User: The target is small ribosomal subunit protein bS6 from Chloroflexota.

Target sequence: MREYEVVVIVQPDLDDTAFADVVGRISGWIKDSGGEVSKTDVWGKRQLAYPIRKYNEGQYFLMNVKMAPTFGTELDRNLRFLEPVIRYMLVAK

Starting antibody Fv: VH: QVQLVQSGAEVKKPGSSVKVSCKASGYTFTDGHIHWVRQAPGQGLEWMGEINPNSGFVDYNQRFKGRVTITADESTSTAYMELSSLRSEDTAVYYCARPPNRKDGALDIWGQGTLVTVSS VL: DIVMTQTPLSLSVTPGQPASISCRSSQSVVNSYGRTFLHWYLQKPGQSPQLLIYEASNRFSGVPDRFSGSGSGTDFTLKISRVEAEDVGVYYCMQGFGKQYTFGQGTKLEIK

Predicted complex (target, then binder):
Amino acid sequence: MREYEVVVIVQPDLDDTAFADVVGRISGWIKDSGGEVSKTDVWGKRQLAYPIRKYNEGQYFLMNVKMAPTFGTELDRNLRFLEPVIRYMLVAK
Amino acid sequence: QVQLVQSGAEVKKPGSSVKVSCKASGYTFTDGHIHWVRQAPGQGLEWMGEINPNSGFVDYNQRFKGRVTITADESTSTAYMELSSLRSEDTAVYYCARPPNRKDGALDIWGQGTLVTVSS
Amino acid sequence: DIVMTQTPLSLSVTPGQPASISCRSSQSVVNSYGRTFLHWYLQKPGQSPQLLIYEASNRFSGVPDRFSGSGSGTDFTLKISRVEAEDVGVYYCMQGFGKQYTFGQGTKLEIK
């Protein structure tokens, strides 16, 4: 298990329920892999430095996670295909 | 302005290794994956793998399992592909390519290609 | 691995006439949100591949509107409404859905 920081930007037009579903899905993937989420920090809606697709803003959150490095490529793929996520970063600590 | 510039052509003997570099410019190197694709003479395109330069996560084509190593150096904005135990059938043009961001899978920027010739 | 099968493998077209290239995947390349991970590339003689169509039907920036893509699930088509001399080259479909990205065999387009 290694520590990672996961930064996620979600499309701005999700209501609180839909936003929570995104957070829960990502948390679920990590937990199902045998990892853990030690912190979820919601930063709220912010202006993007440059437009992503058609959006000028996004809803940000950060997770501190522990997970196997071997799961990392699968998480990367899952985030790529999660449509409400407009950008993400996976950073090794 | 966005470009991928690869190292020059190489001639190698069977059993040796080759390491091809791919230097990115005109964008933030860690914003997207770098993919490697090869093309044998007169043949189609074959995906070799990809790297997330931000995390170091690599995904490999199973056909190259154990022979290919993909790395990235953030400080020089350069990705590398090393292929070991070379055979004559590894003679090909090797391309690096990238999508516009890591949410996209379409490869919009390609390097110029690096010819690797494996001959005895 | 998802196998991508292109037909025809070779196509000879009179200038100004239409052309159509088929790409079939061995399993669906559409995710649960309806997003299609099927892309088309052109490799002109002596050049690197260039992106033409992304996500089945979207023309990439600078691609002429005589190029169009369509299809869903496992069956995809690239159409050129009026073939021009600059369209000569090899056309590849690619799927980016599976764990391993795969290309079709290529379709060589020639002018006759």

All structures and binding effects here are computed predictions, not laboratory measurements.

Round 1 is H:Asp59 to Pro, with H: and L: marking the binder's heavy and light chains, each numbered sequentially. The aspartate grazes target Arg77. How does this look for binding?

Expert: Unremarkable, with predicted binding about unchanged, so the start remains the running best. Proline brushes target Thr73 instead, suggesting that neither residue contributes much.

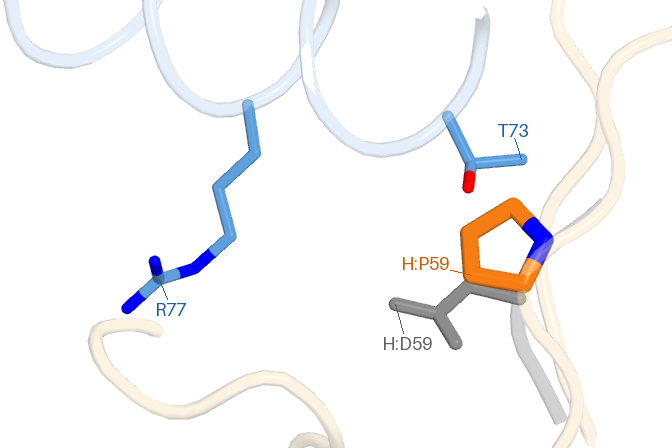
H:Asp59 to Pro near target Thr73 and Arg77, with the old side chain gray, the new one orange and target residues blue. The close-ups each come from a single predicted structure, whose polar contacts are dashed; a bond that most other predictions lack is treated as absent in the text.

User: Round 2 is H:Ser55 to Trp. The serine rests against target Leu90. Keep, cut, or indifferent?

Expert: Cut; predicted binding worsens. The tryptophan cannot be placed reliably, so its contacts are unknown, though it may be too bulky here.

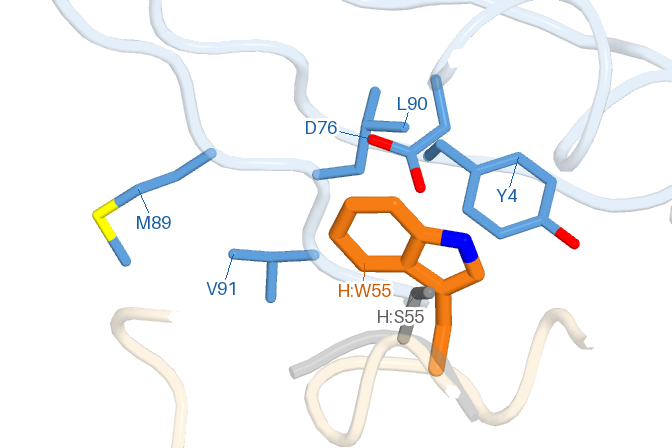
H:Ser55 to Trp near target Tyr4, Asp76 and Leu90.

User: Round 3 is L:Tyr101 to Phe. The tyrosine hydrogen-bonds to target Arg80. Would swapping the running best for this variant improve our hit?

Expert: No, the prediction is a lateral change. Phenylalanine only skims Arg80, and the L:Phe97 backbone loses its bond to target Arg77. New contacts may compensate, including a salt bridge from H:Asp59 to that same Arg77.

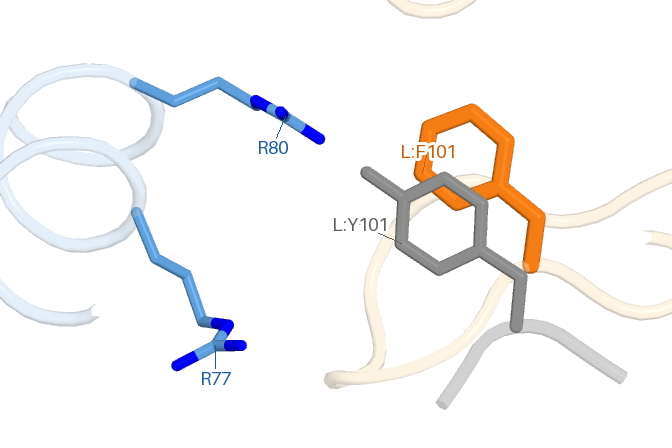
L:Tyr101 to Phe beside target Arg77 and Arg80.

User: Round 4 is H:Arg102 to Leu. The arginine lies against target Tyr88 and hydrogen-bonds to its backbone. Does the mutation leave affinity intact?

Expert: Predicted affinity actually increases, making this the running best. Leucine still packs against Tyr88, while H:Asn54 gains a bond to the backbone of target Leu90 and H:Asp59 meets target Thr73. A compact hydrophobic side chain may suit the aromatic ring better than a flexible, charged one.

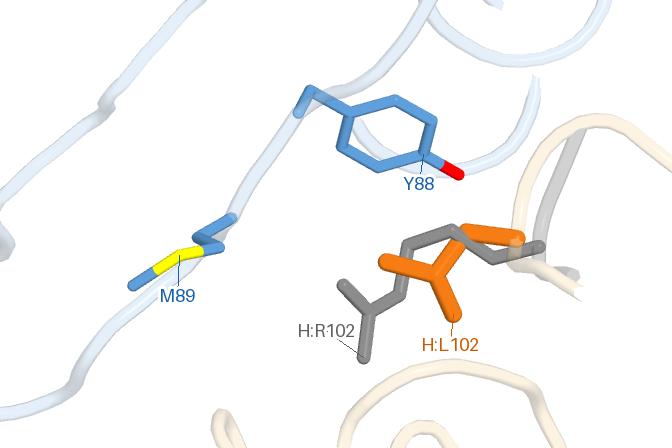
H:Arg102 to Leu beside target Tyr88 and Met89.

User: Round 5 is L:Arg35 to Tyr. The arginine forms a salt bridge with target Glu83 but sits near the like charge of target Arg53. Is this likely to harm binding?

Expert: Yes, it is predicted to be harmful. Tyrosine lies against both residues, and L:Glu55 gains a salt bridge to Arg53. Losing the Glu83 charge pair, along with contacts elsewhere to target Tyr50 and Pro84, apparently outweighs that.

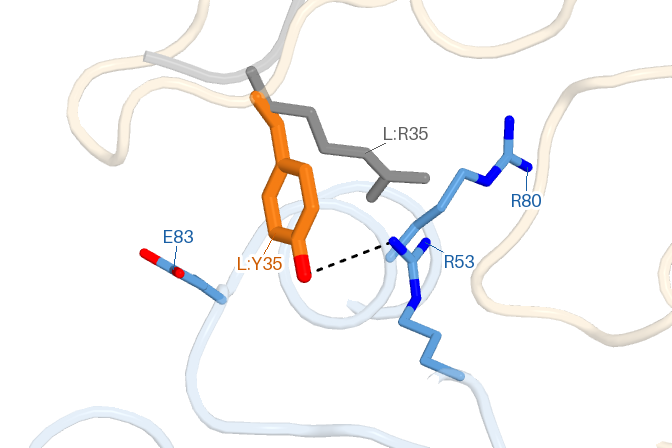
L:Arg35 to Tyr near target Arg53 and Glu83.

User: Round 6 is H:Lys103 to His. The lysine hydrogen-bonds to the backbones of target Leu79, Arg80, Leu82 and Val85, and leans on target Tyr88. Characterise the binding outcome.

Expert: Impaired binding is predicted, with no dependable placement for histidine. Lysine's charged tip can engage several carbonyl oxygens at once, which a shorter, mostly neutral ring probably cannot.

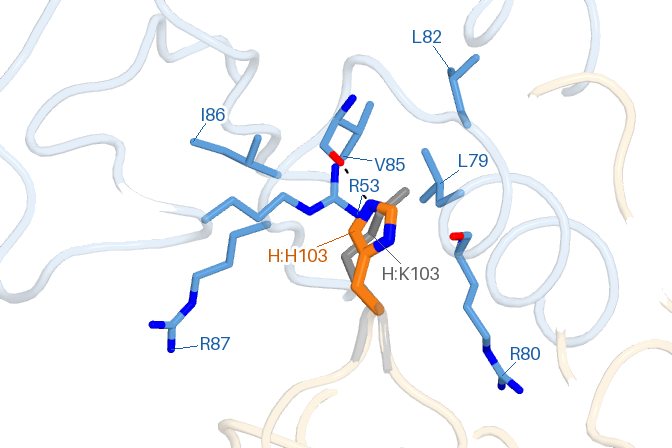
H:Lys103 to His among target Leu79, Arg80, Leu82 and Val85.

User: Round 7 is L:Arg35 to Glu, reversing the charge that pairs with target Glu83. How does that look for binding?

Expert: Poor; modelled binding deteriorates sharply. The new geometry is uncertain, but repulsion from Glu83 would explain why glutamate fares worse than neutral tyrosine.

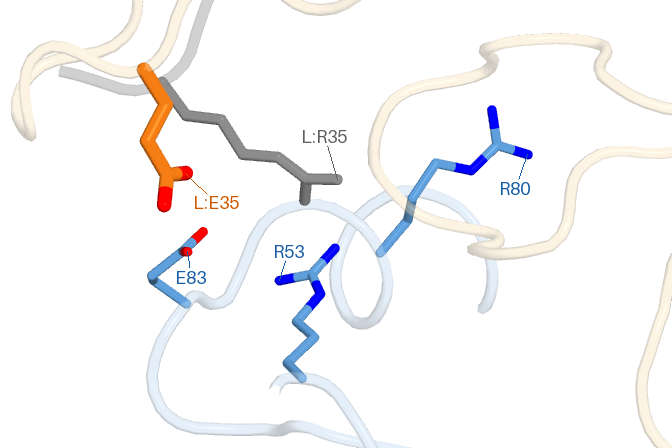
L:Arg35 to Glu, laid onto the earlier design's pose, near target Arg53 and Glu83.

User: Round 8 combines H:His33 to Ile, H:Lys103 to Arg and L:Phe97 to Leu. The histidine hydrogen-bonds to target Asp76 and Arg80, and the lysine holds the target's backbone. The phenylalanine touches target Phe81, its backbone bonding to target Arg77. Keep, cut, or indifferent?

Expert: Cut; predicted binding worsens greatly. None of the new residues is positioned with confidence. Disrupted hydrogen bonding is plausible, but no single mutation can be blamed.

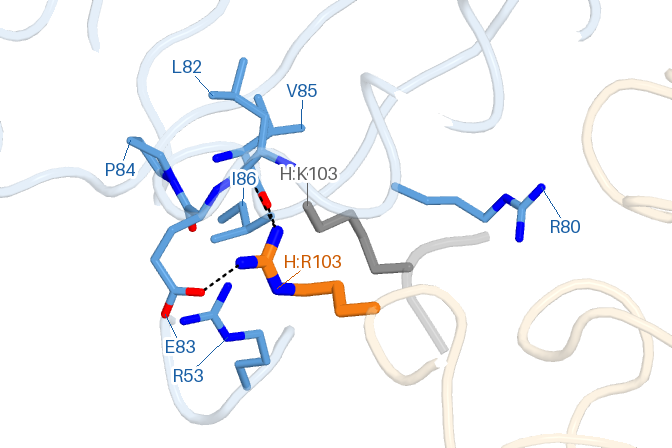
H:Lys103 to Arg near target Arg80, Leu82 and Val85.

User: Round 9 is H:Gly105 to Thr. The glycine has no consistent contact with the target. Would swapping in this variant improve our hit?

Expert: Yes, a large predicted improvement, and it becomes the running best. Threonine only brushes target Arg80 and Phe81, and H:Asn54 loses its bond to target Leu90, so the contacts do not explain the gain. Replacing flexible glycine may steady the CDR-H3 loop, which carries H:Lys103.

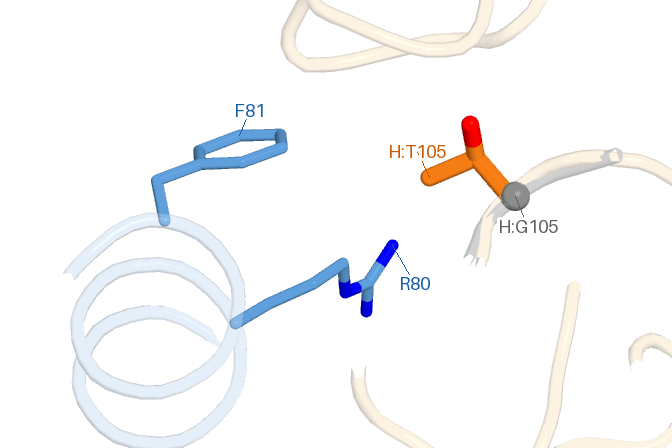
H:Gly105 to Thr beside target Arg80 and Phe81.

User: Round 10 combines H:Asn54 to Asp, H:Val58 to Thr and L:Asn31 to Ser. H:Asn54 skims target Met89 through Ala92, H:Val58 grazes target Thr73, and L:Asn31 hydrogen-bonds to the backbone of target Phe81. Is affinity left intact?

Expert: Computed affinity actually rises, and all three join the running best. H:Asp54 still makes only light contact, and L:Ser31 makes no lasting one. The H:Thr58 backbone bonds to Thr73, and H:Thr105 settles against Phe81. Those contacts may help, but the credit cannot be divided among the mutations.

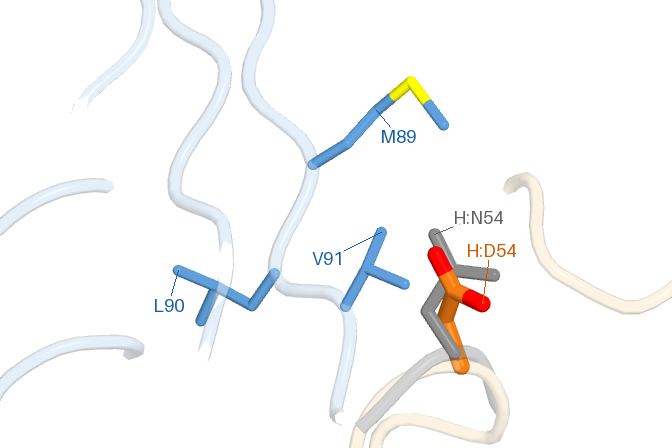
H:Asn54 to Asp near target Met89, Leu90 and Val91.

User: Round 11 is H:Asp54 to Leu. The aspartate hardly reaches the target strand around Met89 and Val91. Is this likely to be harmful?

Expert: No, it is predicted to be beneficial and becomes the running best. Leucine packs against both side chains, probably covering hydrophobic surface that a carboxylate suits poorly.

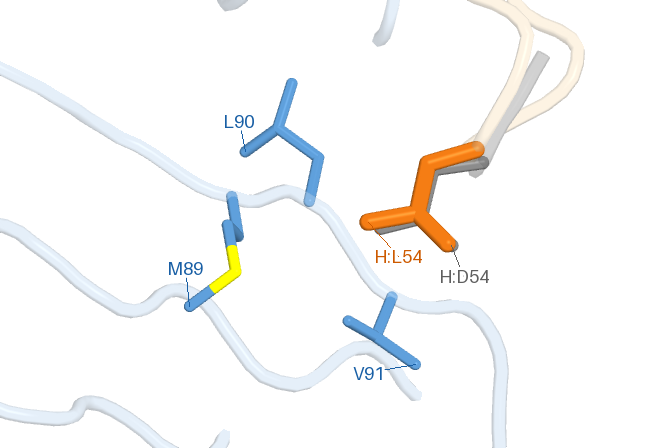
H:Asp54 to Leu near target Met89, Leu90 and Val91.

User: Round 12 is H:Phe57 to Glu. The ring nestles among target Tyr4, Met67, Pro69, Gly72 and Leu90. Characterise the binding outcome.

Expert: Impaired binding, by prediction. Glutamate hydrogen-bonds to target Tyr4 and Thr73 and still touches Gly72, but gives up the remaining packing. Polar bonds seem a poor trade on this largely nonpolar patch.

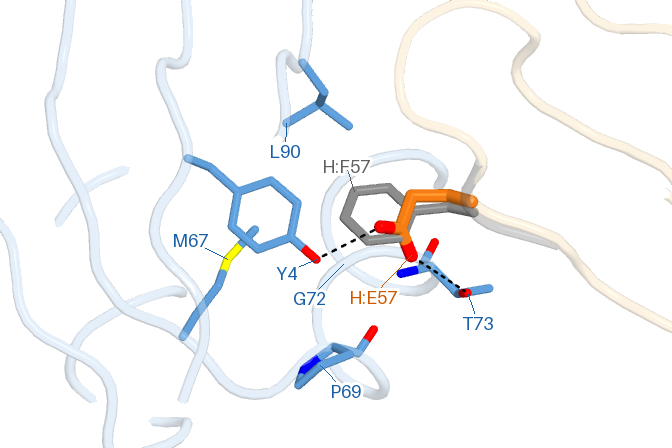
H:Phe57 to Glu among target Tyr4, Met67, Pro69, Thr73 and Leu90.

User: Round 13 is H:His33 to Pro. The histidine hydrogen-bonds to target Asp76 and Arg80. How does this look for binding?

Expert: Poor; predicted binding deteriorates. Proline merely grazes Arg80, and H:Lys103 loses its packing against target Val85. A new bond from the H:Leu102 backbone to Arg80 apparently cannot replace the histidine's polar contacts.

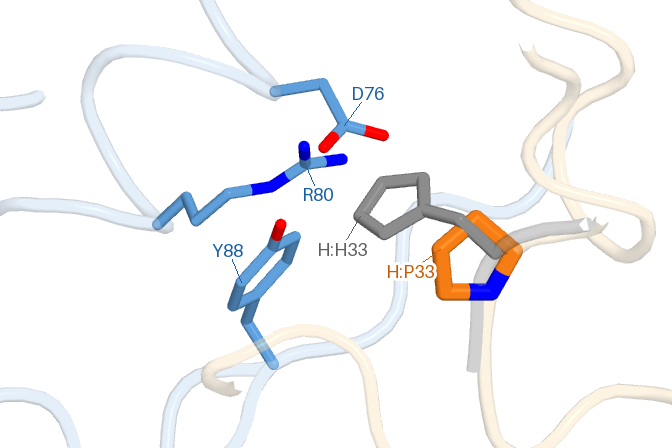
H:His33 to Pro near target Asp76, Arg80 and Tyr88.

User: Round 14 is H:Leu54 to Met. The leucine covers target Met89 and Val91. Keep, cut, or indifferent?

Expert: Indifferent; modelled binding is essentially flat, so leucine stays. Methionine packs against Met89 alone, which suggests that hydrophobic character matters more than exact shape.

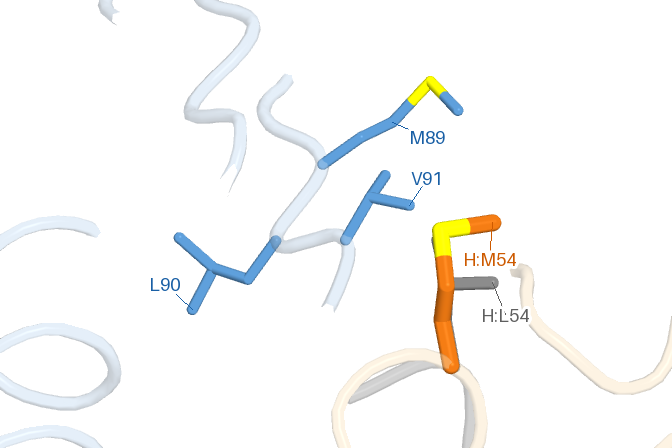
H:Leu54 to Met beside target Met89 and Val91.

User: Round 15 combines H:Leu54 to Asp, H:Leu102 to Gly and H:Lys103 to Gly. On the target, these residues respectively hold Met89 and Val91, Tyr88, and the backbone between Leu79 and Val85. Would this variant improve on the running best?

Expert: No, a large predicted setback. Aspartate touches target Leu90 and Val91, and the H:Gly102 backbone bonds to Tyr88. H:Gly103 makes only glancing contacts, and L:Arg35 loses its salt bridge to target Glu83. Removing the lysine is a plausible cause given round 6, though its share is not isolated.

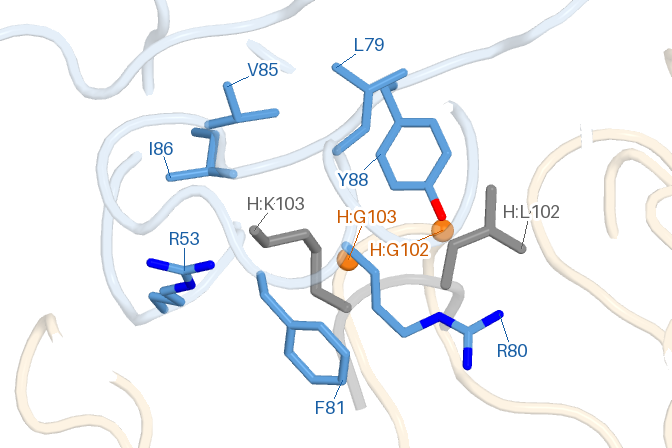
H:Lys103 to Gly and H:Leu102 to Gly near target Leu79, Arg80, Val85 and Tyr88.

User: Which design is best overall?

Expert: The round 11 design, predicted to bind far better than the start, with a confidently modelled interface. It carries H:Leu54, H:Thr58, H:Leu102, H:Thr105 and L:Ser31.

Its sequence: VH: QVQLVQSGAEVKKPGSSVKVSCKASGYTFTDGHIHWVRQAPGQGLEWMGEINPLSGFTDYNQRFKGRVTITADESTSTAYMELSSLRSEDTAVYYCARPPNLKDTALDIWGQGTLVTVSS VL: DIVMTQTPLSLSVTPGQPASISCRSSQSVVSSYGRTFLHWYLQKPGQSPQLLIYEASNRFSGVPDRFSGSGSGTDFTLKISRVEAEDVGVYYCMQGFGKQYTFGQGTKLEIK

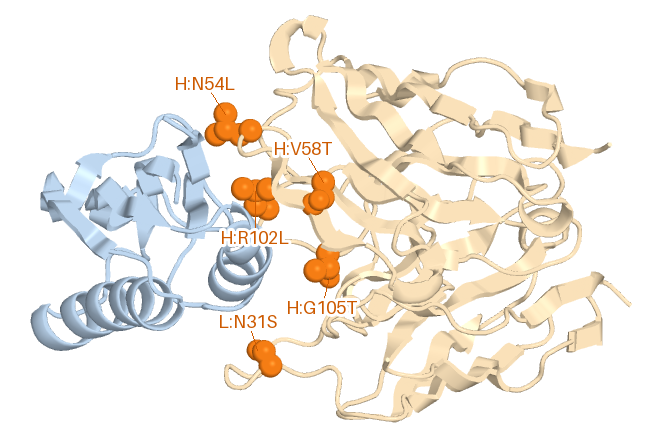
The whole final complex, with the target pale blue, the binder pale orange and side chains that differ from the start as orange spheres.

User: What does this target want from a binder?

Expert: The predictions favor polar anchors combined with hydrophobic packing. The anchors are H:Lys103 for the target's backbone carbonyls, H:His33 for target Asp76 and Arg80, and a positive L:Arg35 for target Glu83. For packing, they favor H:Phe57 in the patch around target Met67, H:Leu102 on target Tyr88, and leucine or methionine at H:54 against target Met89. Threonine is strongly preferred to glycine at H:105.

They disfavor replacing the anchors, putting bulky tryptophan at H:55, and placing a negative charge at H:54, H:57 or especially L:35.